The target is a DUF1573 domain-containing protein from Flavobacteriaceae.

Its sequence is: MKLKYILVSSLLLAFVFSMAQDKGSLVFDNTVCNYGTLKYGEYAECEFNFTNNGKSDLLINSVKSNSRSLTFKLTDSLILKNQKGKLIVIYDTNDEGPIRKTITIFSDGEPSVYTLSLKGRVLPKP

The starting nanobody, numbered sequentially along its chain, is: QVQLQESGGGLVQAGGSLRLSCAASGRGVEVLNMGWYRQAPGKERELVATINDDGRTNYADSVRGRFTIARDNAKNTVYLQMNSLNPEDTAVYYCNAFPLDILEGGLDAYWGQGTQVTVSS

Predicted complex (target, then binder):
Amino acid sequence: MKLKYILVSSLLLAFVFSMAQDKGSLVFDNTVCNYGTLKYGEYAECEFNFTNNGKSDLLINSVKSNSRSLTFKLTDSLILKNQKGKLIVIYDTNDEGPIRKTITIFSDGEPSVYTLSLKGRVLPKP
Amino acid sequence: QVQLQESGGGLVQAGGSLRLSCAASGRGVEVLNMGWYRQAPGKERELVATINDDGRTNYADSVRGRFTIARDNAKNTVYLQMNSLNPEDTAVYYCNAFPLDILEGGLDAYWGQGTQVTVSS
């Protein structure tokens, strides 16, 4: 009898604990984008498409990079449950040589951090 | 960098109305998602309302039909008209802004300092 009530009480606490933390979660179509081989000065753009497949709306807090050669455009910072979004990343092709860059997205979701990679190269100026 | 200036909070009787304002200044204010979040004591911060740069709005279910978000793009200001207030609306209300397009660096959310709204019975 007492064990039965203890088990029920524990299950109720776990249930309440679980429901109090509903969070969004982004699922990316791709986490690596390869620009390939680019000519110097060529317009270069990568797309990262995602969906909030989580249990709640998700707010993107920041988009950061380890490079100053990137320009970002984001379709929306609030991604509703089941809503799709897009991050566009433009590379400055005046920056010759290999492209090996990391993008970090911070959000209020679970997981709260997402990492994306850019690859490619820019040929020398003709 | 975006700076946010909030105003309009205060004490109001249940059933009353308040209008919050949040003015944004700085770089990138033309392409901003803006909104209001609130945090009651002992609770997590929750969405109230958002308005994107093209005017599309979203509301939490708890405020839909009572609250209206609007923006004045000429002043880069978002407003939250709060009608039919009840004690459950008592919280600190935070303005939020997110520039969607910048040339270099990164994208960051900006938050106001918060303004207290208290609804008495």

However credible they look, the structures and binding effects described here are computed, and none has been measured.

The first mutant combines N33->H, G106->R and D108->T, and it ranks worse than the starting nanobody, which remains the template. In the template, N33 of CDR1 hydrogen-bonds to the target's D76 and S77, while in CDR3, G106 grazes target V63 and F72, and D108 forms a salt bridge with target K64. The mutant has no reliably modelled position on the target, so its contacts are unknown. Removing an acid and adding a base near that lysine may both be unfavorable.

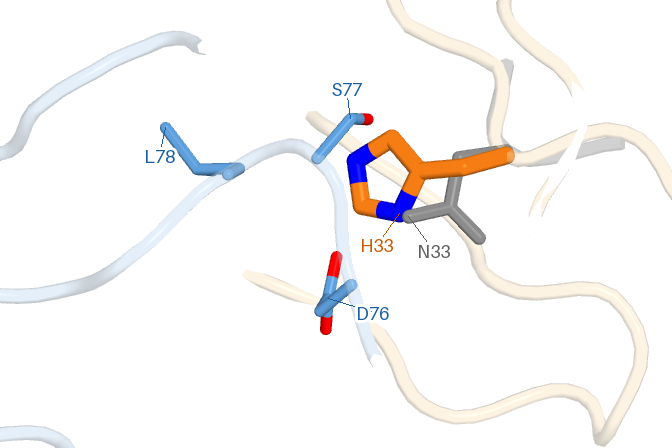
N33->H is overlaid on the template's pose beside target D76, S77 and L78, with the old side chain in gray, the new one in orange and the target in blue. Throughout, dashed lines are the polar contacts of just the one model drawn; some don't hold up in repeat predictions, and the text doesn't count them.

With L100->F and L103->W, both in CDR3, the nanobody is expected to be a weaker binder. L100 shares a backbone hydrogen bond with target L74 and rests against L74 and D76, and the backbone of L103 bonds to target T71. Aromatic residues could make the same backbone bonds, but their bulk may disturb the loop. The new complex is too uncertain to confirm this.

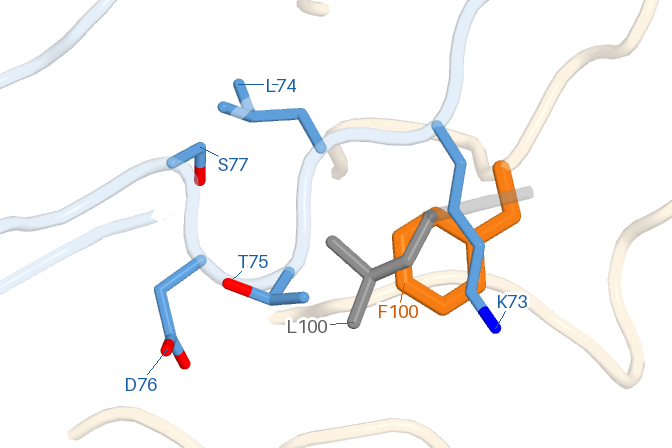
L100->F is shown with target residues K73 to S77.

The set T50->S, N96->F and L107->I comes out behind in the prediction. T50 of CDR2 lies against target L78, and N96 of CDR3 only brushes target L59. Further along CDR3, L107 pairs its backbone with target V63 and nestles among V63, F72 and L74. Isoleucine branches closer to the backbone and may fit this hydrophobic patch less well, although no dependable pose emerges and the other mutations could be responsible.

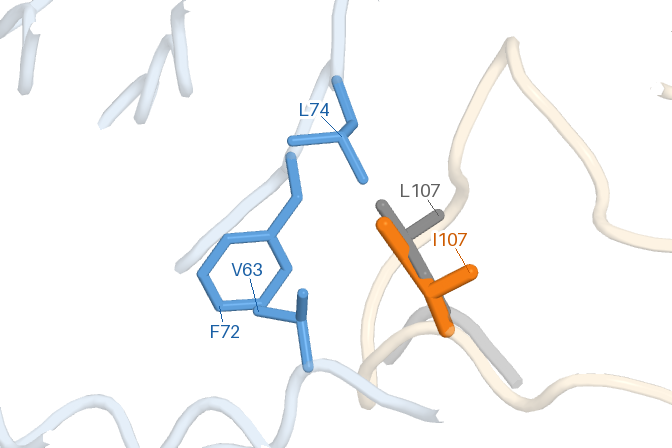
L107->I is shown with target V63, F72 and L74.

Pairing N52->G with E104->I is predicted to be damaging, and leaves the binding arrangement unresolved. N52 of CDR2 has only a marginal contact with target D76, whereas E104 of CDR3 forms a salt bridge with target R68. Isoleucine cannot supply that charge, and glycine may loosen CDR2.

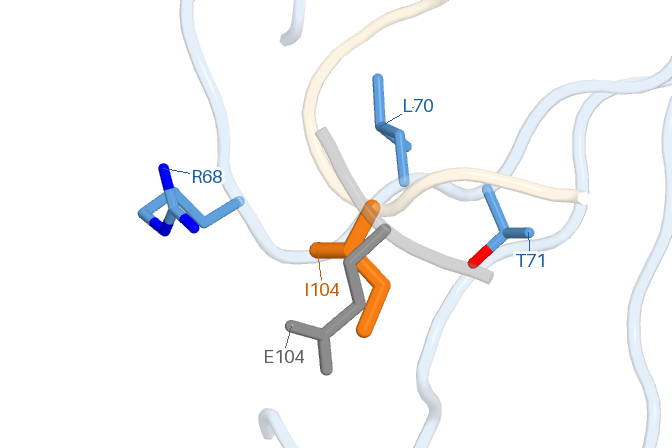
E104->I is shown with target R68, L70 and T71.

The mutant carrying T50->D and E104->L ranks worse. It too gives up the acid facing target R68, and it puts a charge where threonine met the hydrophobic side chain of target L78. Burying a carboxylate against leucine is usually costly, but without a trustworthy complex this remains an inference.

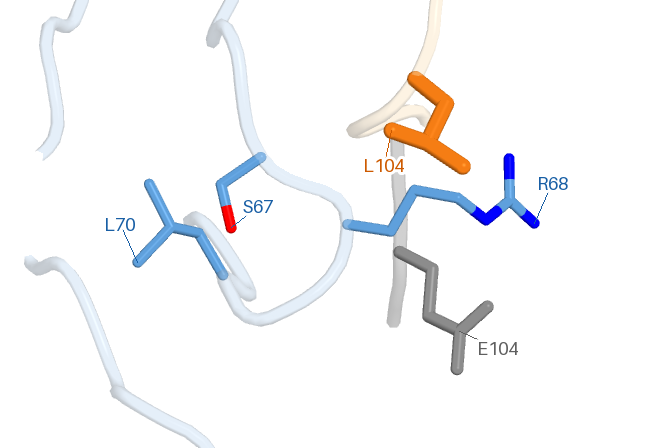
E104->L is superimposed on the template's pose near target S67, R68 and L70.

I102->Y together with G106->L is expected to give a weaker binder. Both CDR3 positions make only light contact in the template, I102 with target T71 and F72, and G106 with target V63 and F72. Larger, mostly nonpolar side chains might seem able to fill these gaps, yet the prediction finds no convincing fit.

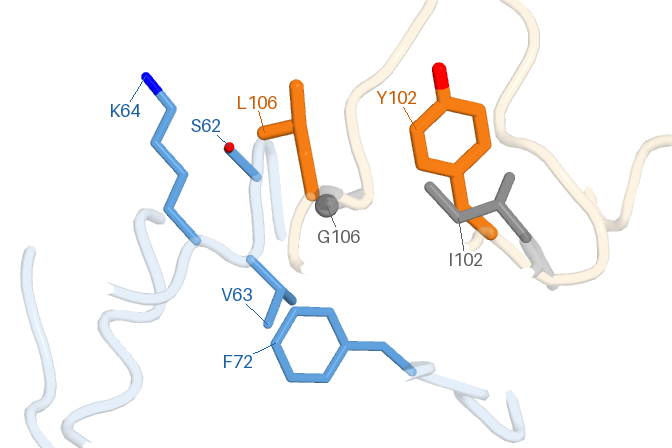
I102->Y and G106->L are shown with target S62, V63, K64 and F72.

A mutant with T50->V and N96->F comes out behind in the prediction, its placement uncertain. Valine resembles threonine in shape and should suit target L78, so the old contacts offer little explanation. Phenylalanine may be too large for position 96, near target L59, but both mutants containing it also alter T50, and the effects cannot be separated.

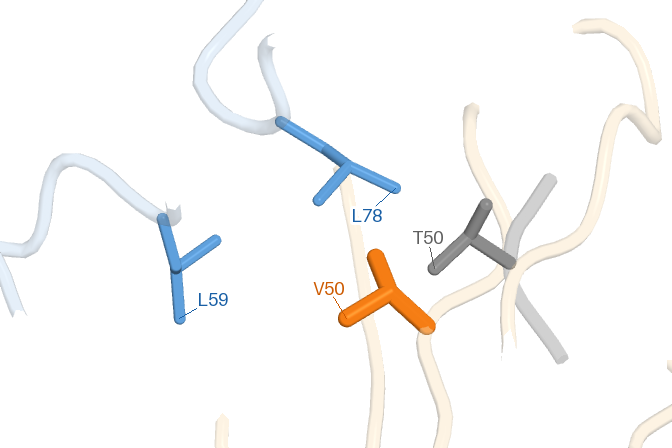
T50->V is shown with target L59 and L78.

The combination N33->G, E104->D and G106->F is predicted to be damaging. Glycine removes the side chain that reached target D76 and S77, aspartate shortens the acid that met target R68, and phenylalanine adds a ring beside target V63 and F72. Any of these could explain why the nanobody no longer settles clearly on the target.

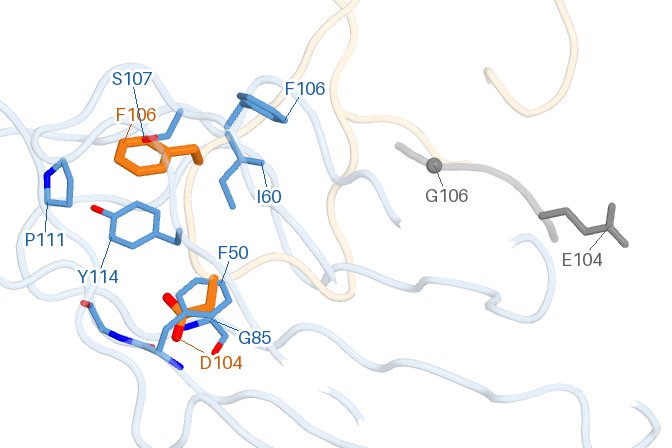
E104->D and G106->F are overlaid on the template's pose, with target residues including F50, I60, F106 and Y114.

Introducing R56->N, G105->K and D108->L gives a mutant that ranks worse. The template's salt bridges from R56 of CDR2 to target D76 and from D108 to target K64 both lose their binder charge. Lysine also replaces a CDR3 glycine that skims target L70, not far from the positive target R68. Poorer charge matching is a reasonable guess, though the new contacts cannot be established.

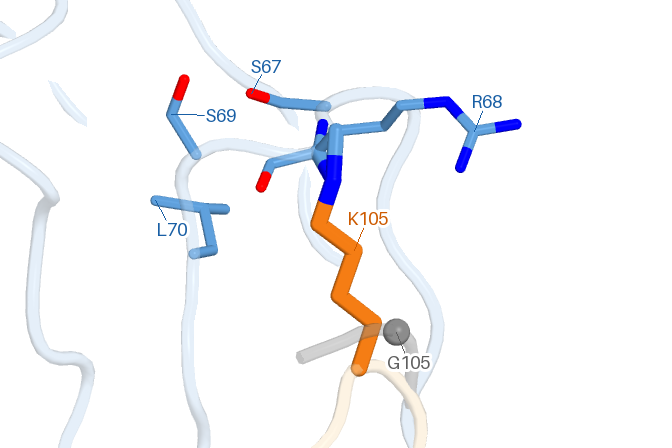
G105->K is shown with target residues S67 to L70.

With L103->F and L107->D, the expectation is a weaker binder, and no credible pose is found. L103 bonds to target T71 through its backbone, so the effect of a ring there is hard to judge. Aspartate at 107 is easier to interpret, since it would bring a charge into the nonpolar patch of target V63, F72 and L74.

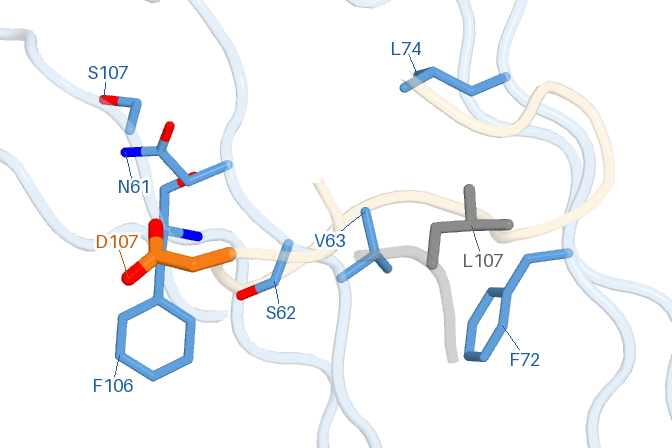
L107->D is placed on the template's pose, with target residues including V63, F72 and L74.

The pair N52->R and F98->Q comes out behind in the prediction. Arginine might have strengthened the faint contact with target D76, but glutamine removes a CDR3 ring that sits against target I60, N61, L74 and S77. Losing that broad contact may be why the complex is poorly defined. The starting nanobody is still the template.

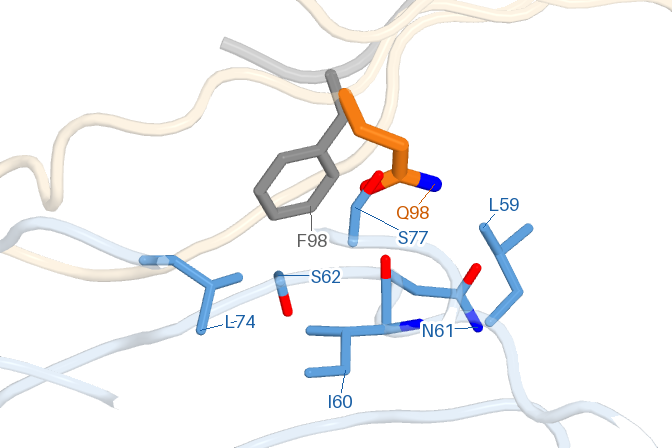
F98->Q is superimposed on the template's pose, with target residues including I60, N61, L74 and S77.

The mutant with I102->R and G106->E ranks better and becomes the template. R102 touches target T71 and F72 as lightly as isoleucine did. E106, however, lies along target K64, forms a salt bridge with it and hydrogen-bonds to the backbone of target S65. These new contacts point to glutamate as the likelier contributor, although it is not tested alone. A preference for an acid beside K64 would also fit the poorer mutants with arginine, leucine or phenylalanine at 106.

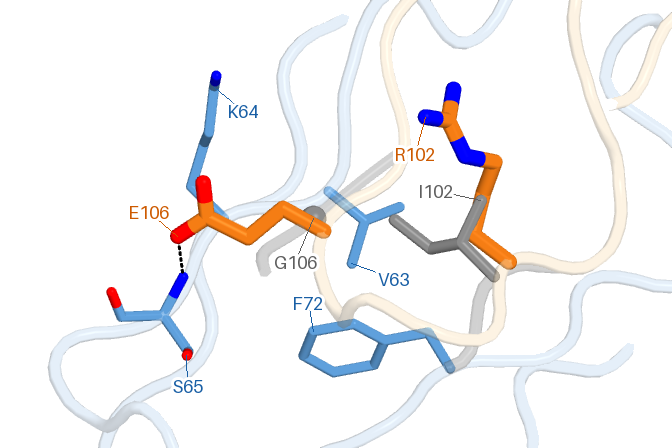
G106->E and I102->R are shown with target V63, K64, S65 and F72.

Adding L32->H, N33->D and A109->R is expected to make a far stronger binder, and all three pass into the template. Position 32 of CDR1 has no lasting target contact before or after. D33 gives up the hydrogen bond to target D76 and sits close to its like charge, but leans on target S77 and bonds to both its side chain and its backbone. In CDR3, R109 keeps alanine's backbone pairing and side-chain contact with target N61, and extends across target L59 while hydrogen-bonding to the I60 backbone and to S77. Arginine suits such a surface because it has a long nonpolar stem and a tip rich in hydrogen-bond donors. Elsewhere, binder L100 gains contact with target S77, and framework W111 loses contact with target L59. The richer bonding around S77 plausibly outweighs these costs, but the credit belongs to the set.

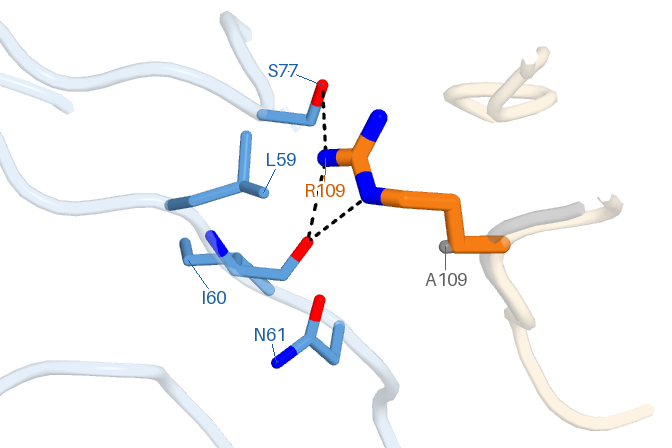
A109->R is shown with target L59, I60, N61 and S77.

Against this template, F98->Y with L103->V ranks far worse. F98 now contacts target I60, N61, S62, L74 and S77, while L103 only grazes target T71. Tyrosine adds just a hydroxyl, but a closely enclosed ring may have no room for one. The mutant cannot be positioned with certainty, and valine may contribute by reshaping the loop.

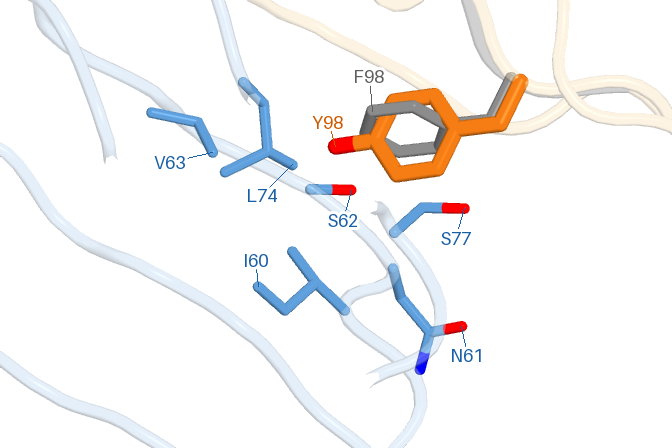
F98->Y is shown with target residues including I60, N61, S62 and L74.

The triple mutation D33->K, F98->V and R109->N is predicted to be severely damaging. Lysine reverses the charge that bonded to target S77, valine offers less surface than the ring lying against target I60 and L74, and asparagine lacks arginine's reach across target L59 to S77. These neighboring contacts probably suffer together, and no clear complex remains.

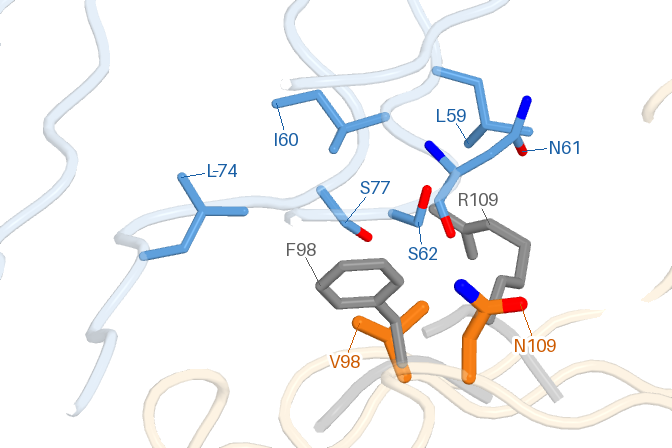
R109->N and F98->V are overlaid on the template's pose, with target residues including L59, I60, N61 and S77.

F98->Y combined with G105->Y comes out far behind in the prediction, again without a secure pose. G105 lightly touches target L70 and F72, and a large side chain could crowd them or restrict the loop. Tyrosine at 98 has now fared badly with different partners, which strengthens the suspicion against it without isolating its effect. The template is unchanged.

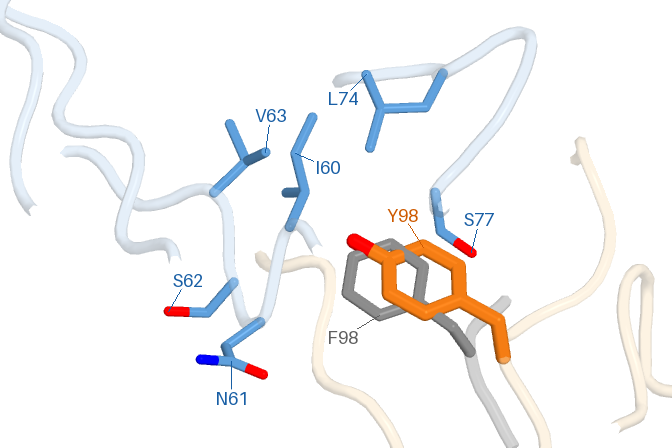
F98->Y is shown with target residues including I60, V63, L74 and S77.

The CDR1 mutations E30->R and V31->I are predicted to be advantageous, and both are carried forward. Neither position holds a persistent contact with the target before or after. Binder W111 regains its contact with target L59, and binder D33 is no longer close to the like charge of target D76. The benefit may be indirect, through loop shape or overall charge, as no contact at the mutated positions explains it.

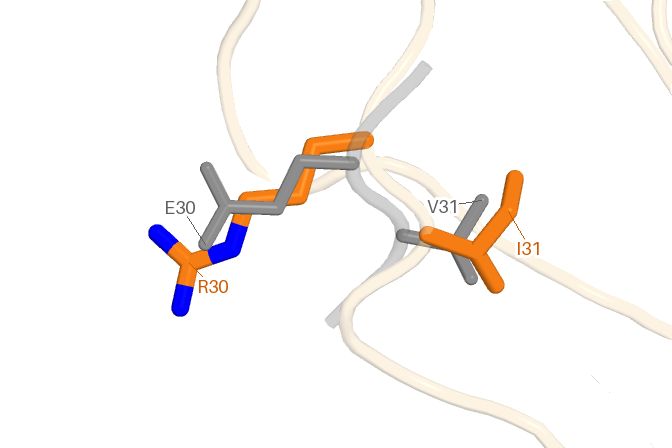
E30->R and V31->I are shown, with no target residue near enough to be drawn.

This mutant is the best design overall. It ranks far better than the start, has a confidently predicted interface, and carries E30->R, V31->I, L32->H, N33->D, I102->R, G106->E and A109->R.

Its sequence is: QVQLQESGGGLVQAGGSLRLSCAASGRGVRIHDMGWYRQAPGKERELVATINDDGRTNYADSVRGRFTIARDNAKNTVYLQMNSLNPEDTAVYYCNAFPLDRLEGELDRYWGQGTQVTVSS

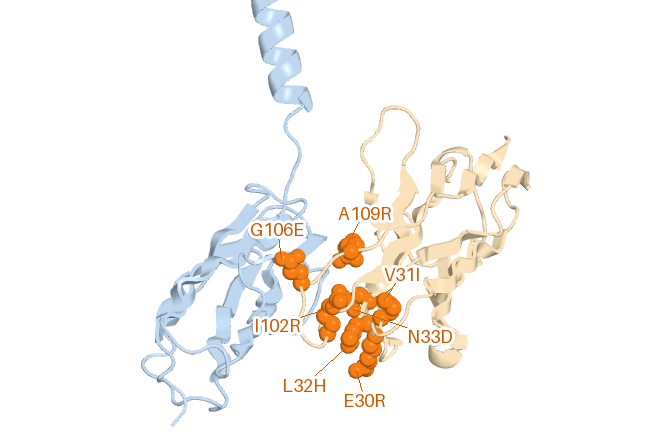
The whole final complex is shown with the target in pale blue, the binder in pale orange and the side chains that differ from the start as orange spheres.

For this target, the predictions favor a CDR3 that pairs its backbone with exposed strands, binder R109 with target N61, L107 with target V63 and L100 with target L74. They favor phenylalanine at 98 and leucines at 100 and 107 to cover the patch around target I60, V63, F72 and L74. Beside it, binder Y37 and W111 cover target L59, and binder L47, T50 and N58 cover target L78. The preferred polar residues are acids at 106 and 108 for target K64, arginine at 56 for target D76, aspartate at 33 for target S77, and a long hydrogen-bond donor at 109 reaching target I60 and S77. The role of binder E104 is less certain, since the final model lacks its salt bridge with target R68 and places it near the like charge of target D92.

The predictions weigh against replacing F98, even with tyrosine, putting charge at 50 or 107, removing the charges at 56 or 108, and adding bulky hydrophobic groups to CDR3 merely because a contact looks sparse. Since every mutant combines several mutations, these preferences are better supported as a pattern than at any single position.